# Binding a Vibrio exonuclease domain with a helical miniprotein

A leucine on one helix of the target sits at the heart of this site, cupped by the binder's second and fourth helices. The target is an exonuclease domain-containing protein from Vibrio, and the binder has 70 residues. Every structure and change in binding described here is computed, not measured.

Target sequence: MSNKDNYLVIDLEMTCEETTPKGYVPEIIQIGIVELNAQGSLVSEKMLFVKPTINQVSAFCTKLTGVTPKQVKSASPLVMVMNTLVKYGIKNKKLVFWGVDNLQFQNECELKGIDVPISTSIINLSLVHSALMGTNQKIKLNDALKQWGITPEGKAHDALVDAKNTAKLFTKLIGVANNINKQQGE

Starting binder: MKYREIFEKLKKDDDDDNNELWRLAAKAAIKIAKKVIKESKGDGPINILRKVIIKLFSVDNDDIFLKALQ

The predicted pose of the binder on its target:
Amino acid sequence: MSNKDNYLVIDLEMTCEETTPKGYVPEIIQIGIVELNAQGSLVSEKMLFVKPTINQVSAFCTKLTGVTPKQVKSASPLVMVMNTLVKYGIKNKKLVFWGVDNLQFQNECELKGIDVPISTSIINLSLVHSALMGTNQKIKLNDALKQWGITPEGKAHDALVDAKNTAKLFTKLIGVANNINKQQGE
Amino acid sequence: MKYREIFEKLKKDDDDDNNELWRLAAKAAIKIAKKVIKESKGDGPINILRKVIIKLFSVDNDDIFLKALQ
């Protein structure tokens, strides 16, 4: 169906510490989502805070991510947020991440006994970009955007800002893949 | 769990551009791209790029990282 052909471009912010203790369990605290149709056109933008149940949001974490203890205190825990994401289509739509944030959903849901599967149609855009550039060096999102002539916008480490910037790169690649200029001939 | 191990290794070396797990996964993805280019000899450069992008969008990325971890 048309909704099944849409993309969800997702970015996460997670709890973090300046010095990561052994056995540390990062928890999702912010989710940014940009929905694109199959042609790469914007359908919607969403942002959700998530209440962690193991960690506190430290001053270091707030400095890095912009997410405050107040913002997560009033938020729903992951189990409720995952049900909201089902309504957005996380089980059926194609998922796009800059990196391996998809694994955080799997790991944290498994740990917390949350039985909400996500789509298996997943694009790791950072790995795709590295392969296109022929490099095995890890490339930051903003540097990849610049390589494609895209000016990054907004403050890095905000989940919606990063999802929007990821979507800008992805839209460029969809345009090439779908031969978006078919009307110009072959 | 192996997925947690992958996530931790990639995040642990965020400030190090010499992340070994990433390097191995990227190498595998590069090999996939090179194979598509080789199989597309005779196509124009834009068609080759299109085919590479389409193939890379279909790759099981989690499997690439799992194999690189082994």
């Amino acid at each position: 169906m048309s909704n099944k052909d849409n993309y969800l471009v997702i970015d996460l912010e997670m709890t973090c510490e300046e010095t990561t203790p052994k056995g540390y369990v990062p928890e999702i605290i912010q989710i940014g989502i940009v929905e694109l149709n199959a042609q790469g056109s914007l359908v919607s933008e969403k942002m959700l805070f998530v209440k962690p149940t193991i960690n506190q949001v430290s001053a270091f974490c707030t400095k890095l991510t912009g997410v405050t203890p107040k913002q997560v205190k009033s938020a729903s825990p992951l189990v409720m947020v995952m049900n909201t994401l089902v309504k957005y289509g996380i089980k059926n739509k194609k998922l796009v991440f800059w990196g391996v944030d998809n694994l955080q959903f799997q790991n944290e849901c498994e740990l917390k006994g949350i039985d909400v599967p996500i789509s298996t149609s997943i694009i790791n855009l950072s790995l795709v970009h590295s392969a296109l550039m022929g490099t095995n060096q890890k490339i930051k999102l903003n540097d990849a955007l610049k390589q494609w002539g895209i000016t990054p916008e907004g403050k890095a480490h905000d989940a919606l800002v990063d999802a929007k910037n990821t979507a800008k790169l992805f839209t460029k690649l969809i345009g090439v893949a779908n031969n978006i200029n078919k009307q110009q001939g072959e | 769990m192996k997925y947690r191990e992958i996530f931790e290794k990639l995040k642990k070396d965020d400030d190090d551009d010499n992340n070994e797990l990433w390097r191995l996964a990227a190498k595998a993805a590069i090999k996939i791209a090179k194979k598509v280019i080789k199989e597309s000899k005779g196509d124009g450069p834009i068609n080759i790029l299109r085919k590479v992008i389409i193939k890379l969008f279909s790759v099981d990325n989690d499997d690439i990282f799992l194999k690189a971890l082994q």

That leucine is L127. Binder helix 1 lies against target V100 and L103, helix 2 follows the stretch from S126 to K138, and helix 3 covers a hydrophobic patch around V128, L132 and F170. Residues numbered above 70 belong to the target, and the rest to the binder unless stated otherwise. Each design mutates the template, meaning the best binder so far.

## Helices 1 and 3

The F7Y+D17E design is predicted to associate as readily as the template, which stays unchanged. Tyrosine keeps phenylalanine's contacts with target M14, V100, L103 and Q104, suggesting room for a hydroxyl. Loop residue 17 only grazes Q137 and K138 with either acid.

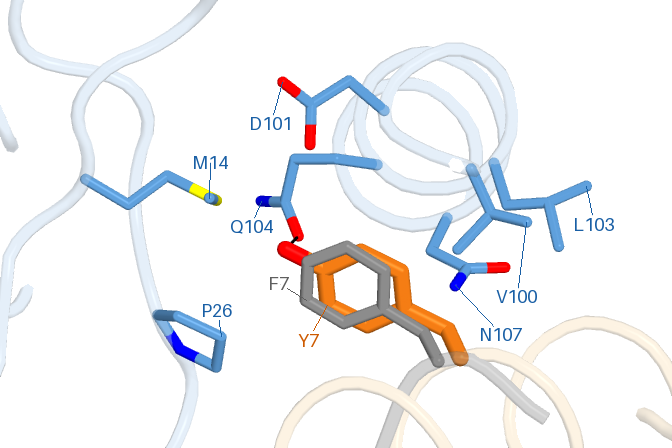
F7Y near target M14, V100, L103 and Q104, with the old side chain gray, the new one orange and target residues blue. The close-ups each come from a single predicted structure, whose polar contacts are dashed; the description keeps to bonds found in a majority of the models.

Y3K+L56Y is predicted to be severely detrimental to binding. Y3 lay against L103 and Q106, and L56 against V128, A131 and L132, but the variant cannot be placed reliably. Losing a ring from helix 1, crowding helix 3, or both could be responsible.

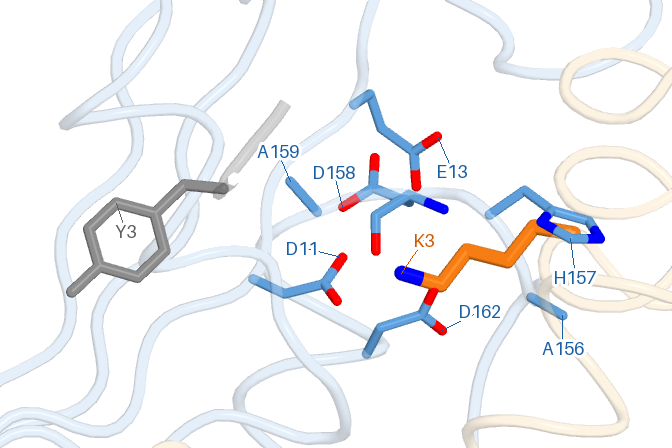
Y3K, laid onto the template's pose, with target D11, E13, H157 and D158.

R50K+I54W appears inconsequential for predicted binding. On helix 3, residue 50 trades contact with A177 for a hydrogen bond to N181. Tryptophan at 54 meets only A177, as isoleucine did, so its extra bulk seems to go unused.

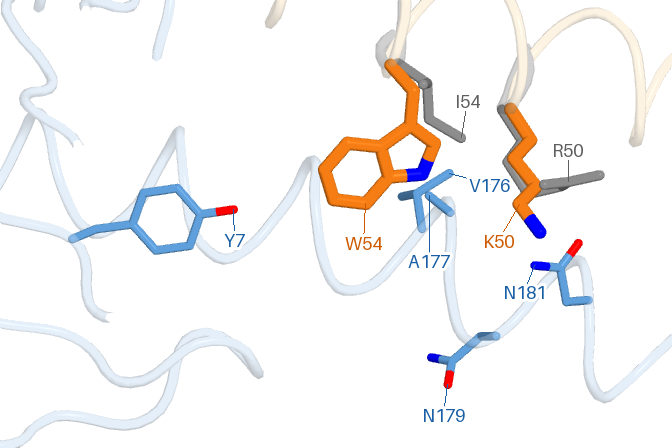
R50K+I54W near target V176, A177 and N181.

Against the template, Y3L+F57L loses on predicted affinity. L3 still meets L103 and Q106, while L57 keeps I123, V128 and F170 but no longer reaches L173. Hydrogen bonds from L10 to K138 and from N61 to I122 also disappear, although N61 finds the backbone of N124. Either smaller side chain might loosen the fit.

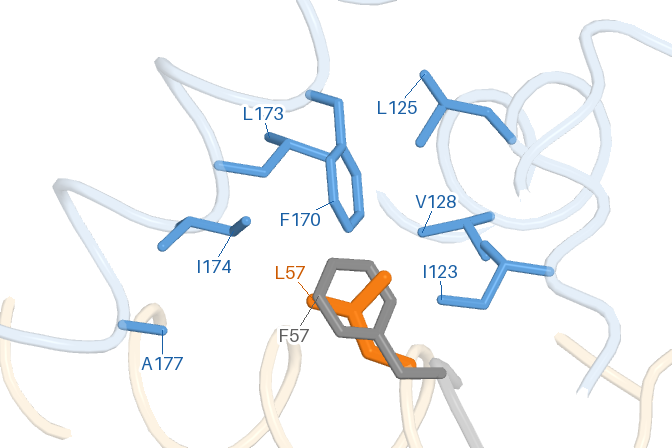
F57L among target I123, V128, F170 and L173.

## Around L127 and the K138 loop

F7Y+W22Y is expected to improve binding, and becomes the template. On helix 2, W22 rested against S126, L127 and K138. Tyrosine keeps these, adds S130, N136 and Q137, and hydrogen bonds to S130 and the S126 backbone. Y7 retains only Q104. Since F7Y brought no gain alongside D17E, the likelier source is Y22, whose hydroxyl seems suited to this polar rim.

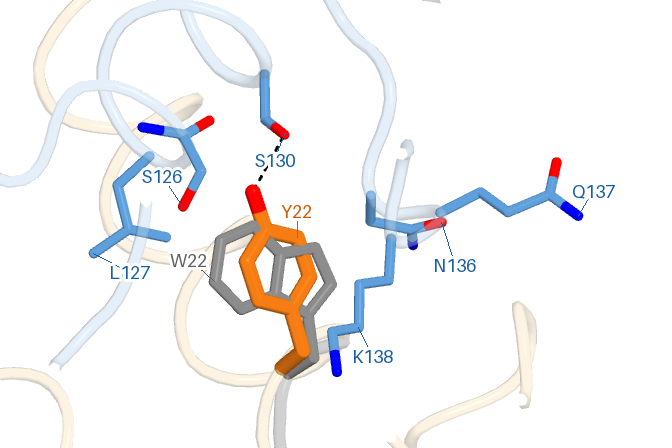
W22Y beside target S126, L127, S130 and K138.

Per the model, D14E+R50D lowers affinity for the target. The longer acid at loop position 14 exchanges a salt bridge to K138 for a backbone hydrogen bond. Residue 50, which in this template touches V176, A177 and I180, loses V176 as it shortens and reverses charge. Either change could explain the drop.

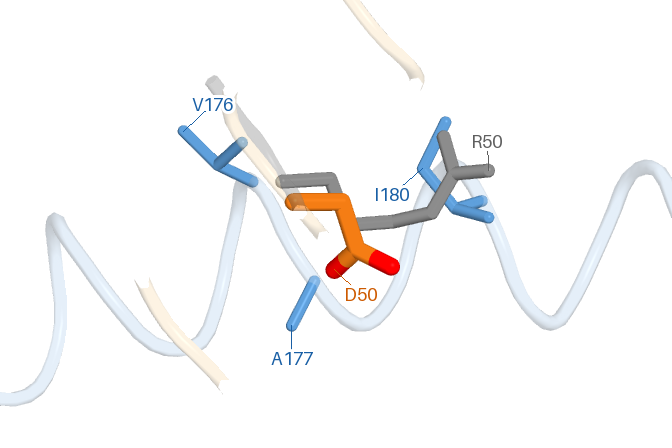
R50D near target V176, A177 and I180.

The R23A+N61P design is predicted to associate more readily than the template, and replaces it. Alanine keeps arginine's contact with N136. Proline gives up L127 and a hydrogen bond to the I122 backbone, resting instead against I122 and N124. Y22 gains a hydrogen bond to the L127 backbone, while the D14 salt bridge is lost. Proline may steady the start of helix 4, but neither mutation is tested alone.

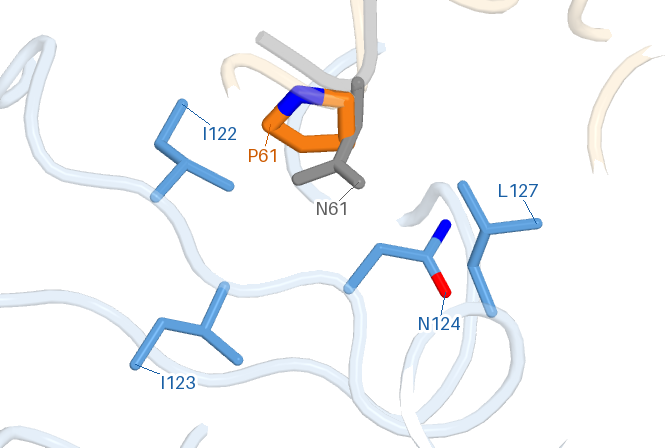
N61P near target I122, N124 and L127.

D14E+K27D is likely neutral for modelled binding, and is not carried forward. Residue 14 now only brushes K138 with either acid, so there is no salt bridge to lose. D27 forms a hydrogen bond to N136 where lysine had no lasting contact, but an exposed bond may do little more than replace one with water.

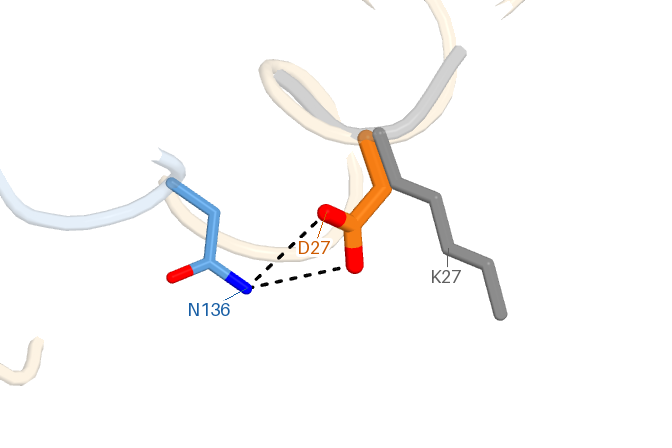
K27D beside target N136.

Y22A+A26V appears highly detrimental to predicted binding, and no dependable arrangement of the complex emerges. Alanine removes the ring that lay on L127 and K138, along with its hydrogen-bonding hydroxyl. Valine adds a branch where A26 sat against N136. Losing tyrosine is a plausible cause, though crowding at 26 may contribute.

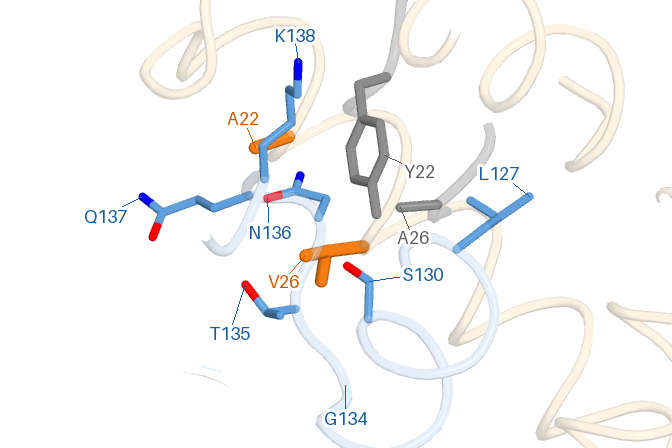
Y22A+A26V, laid onto the template's pose, with target L127, S130, N136 and K138.

Against the template, K27D+N47E ties on predicted affinity and is set aside. D27 again hydrogen bonds to N136 without evident benefit. Position 47, on helix 3, has no persistent target partner before or after.

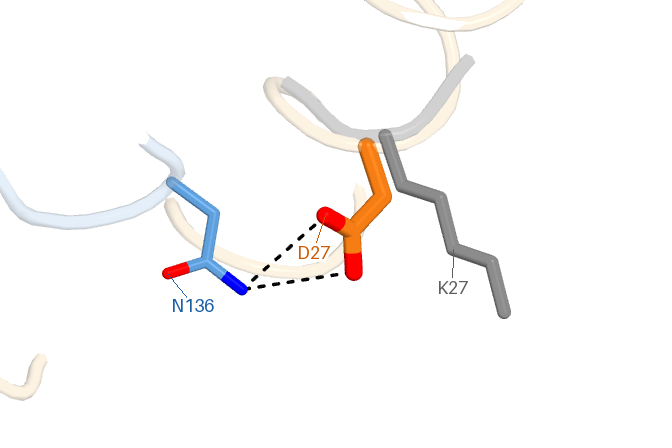
K27D with target N136.

A29M+N47E probably makes no difference to computed binding, so the template stands. Methionine extends from helix 2 to touch V128 as well as L127, and E47 remains uninvolved. A25 gains contact with L127 while I64 loses it, suggesting that packing is redistributed rather than strengthened.

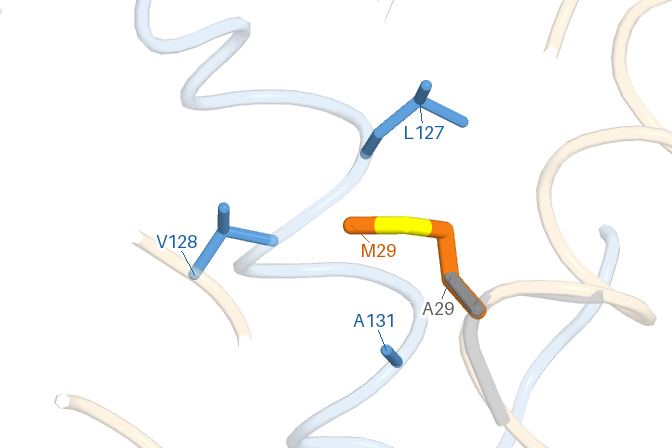
A29M near target L127, V128 and A131.

## The hydrophobic patch and its edges

Per the model, A29M+F57L probably does not alter affinity, and neither mutation is kept. M29 again reaches V128, while L57 holds I123, V128 and F170 but loses L173 and I174. Leucine is therefore tolerable here, at least alongside M29. This casts suspicion on Y3L in the earlier Y3L+F57L loss, although the templates differ.

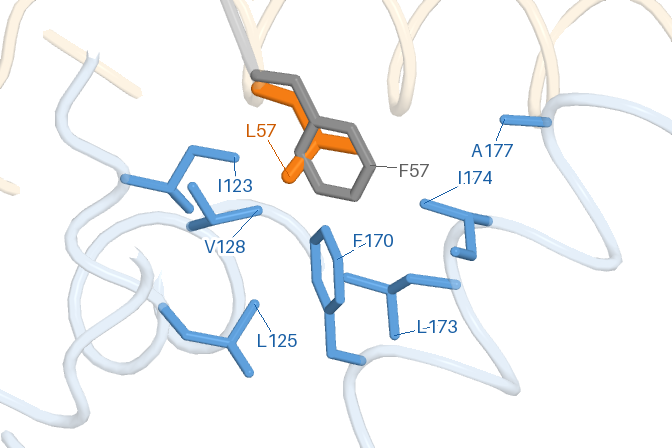
F57L with target I123, V128, F170, L173 and I174.

The L10V+L49F design is predicted to associate about as readily as the template, which is retained. Phenylalanine adds L132 and W148 to leucine's contact with V176. On helix 1, valine keeps V100 and gains L103 but loses the backbone hydrogen bond to K138. The effects may cancel, or both may be small.

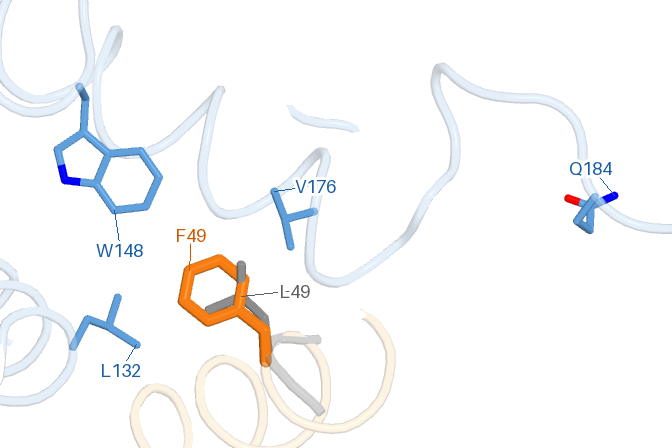
L49F near target L132, W148 and V176.

L10I+P61E is expected to be strongly detrimental to binding. I10 keeps V100 but loses the K138 hydrogen bond, and E61 keeps N124 but loses I122. The D14 salt bridge returns without rescuing the design. Because V10 lost the same hydrogen bond in a design that tied, replacing rigid proline with a flexible acid is the likelier cause, though it is not isolated.

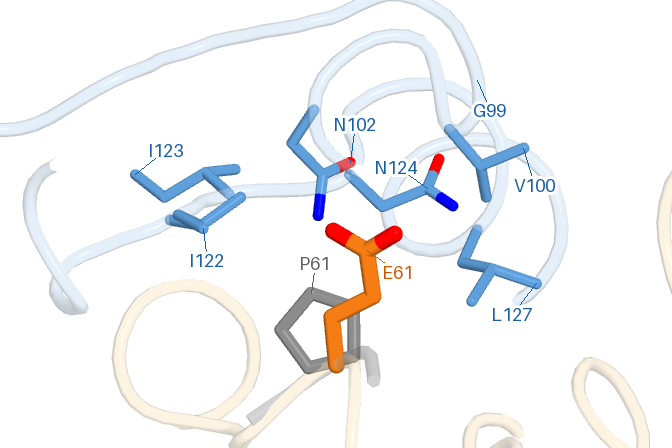
P61E near target I122, N124 and L127.

A25E+L56I appears very damaging to predicted binding. Where alanine scarcely met L127, glutamate now presses a charged side chain against it. Isoleucine, which branches nearer the backbone than leucine, loses L132 and only skims L127, V128 and A131. The binder shifts on the target, and either mismatch could be the reason.

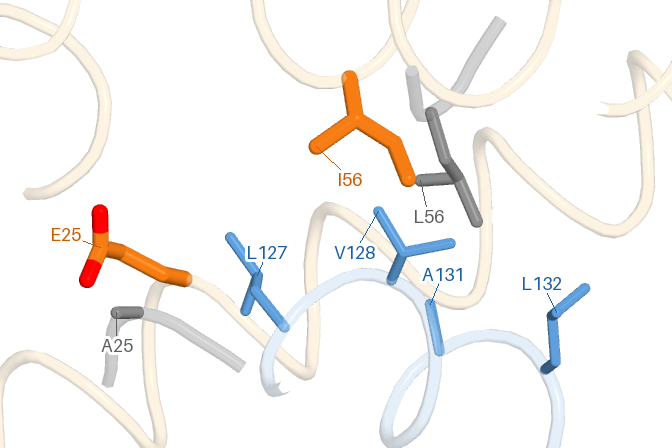
A25E+L56I near target L127, V128, A131 and L132.

Against the template, Y22E+F57I loses heavily on predicted affinity. Glutamate forfeits tyrosine's hydrogen bonds and merely grazes L127 and K138. Of the hydrophobic cluster around F57, isoleucine retains only V128. The binder again shifts, plausibly because two aromatic anchors go at once.

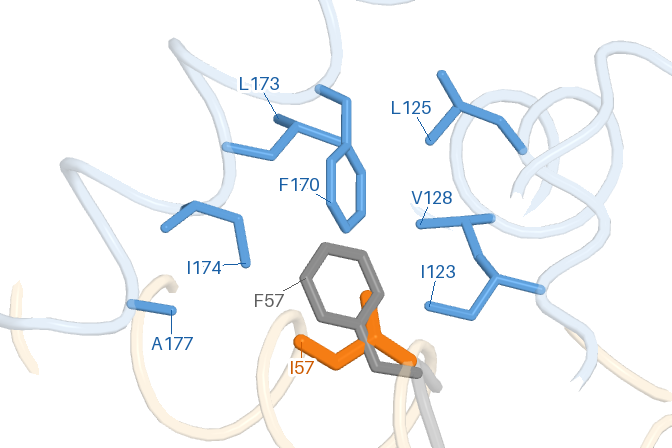
F57I among target I123, V128, F170 and L173.

K12R+A23F probably leaves computed binding unchanged, and is not adopted. Neither lysine nor arginine at loop position 12 settles on the target. Phenylalanine at 23 meets only N136, as alanine did, and this polar neighbour presumably offers a large ring little to bury against.

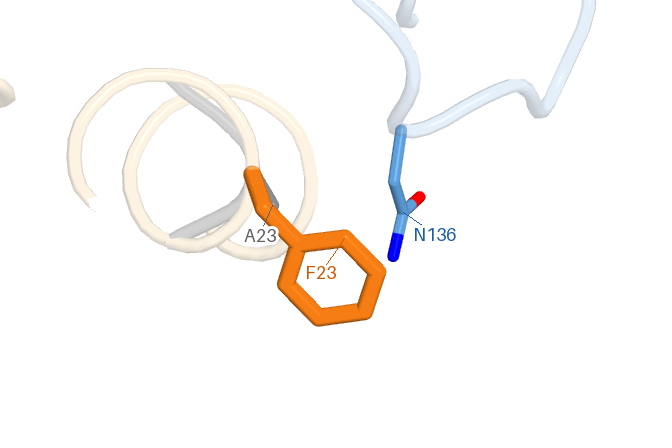
A23F beside target N136.

## The whole interface

The best design carries F7Y+W22Y+R23A+N61P. It is predicted to bind better than the starting binder, and its interface is modelled with confidence.

Final binder: MKYREIYEKLKKDDDDDNNELYALAAKAAIKIAKKVIKESKGDGPINILRKVIIKLFSVDPDDIFLKALQ

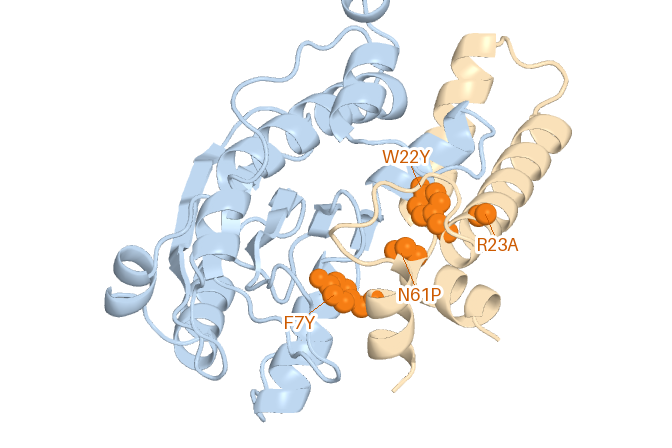
The final complex, with the target pale blue, the binder pale orange and the side chains of F7Y+W22Y+R23A+N61P as orange spheres.

The predictions favor a hydrophobic centre with a hydrogen-bonding aromatic at its rim. Tyrosine at 22 fills the latter role, lying on L127 and K138 while bonding to S130 and the nearby target backbone. On helix 3, leucine at 56 and phenylalanine at 57 cover the patch around V128, L132 and F170, supported by I53, with leucine at 57 tolerated in one setting. Proline at 61, introduced together with alanine at 23, suits the edge by I122 and N124. On helix 1, aromatics at 3 and 7 cover the surface from V100 to Q106.

The predictions disfavor designs that strip the ring from 22, put isoleucine at 56 or 57 or tyrosine at 56, or place charge at 3, 25 or 61, although each warning comes from paired mutations. Extra bulk at 23, 29, 49 or 54 and a peripheral hydrogen bond from 27 bring no evident gain. Above all, they favor keeping close nonpolar packing around L127 and V128, with tyrosine linking that surface to its polar border.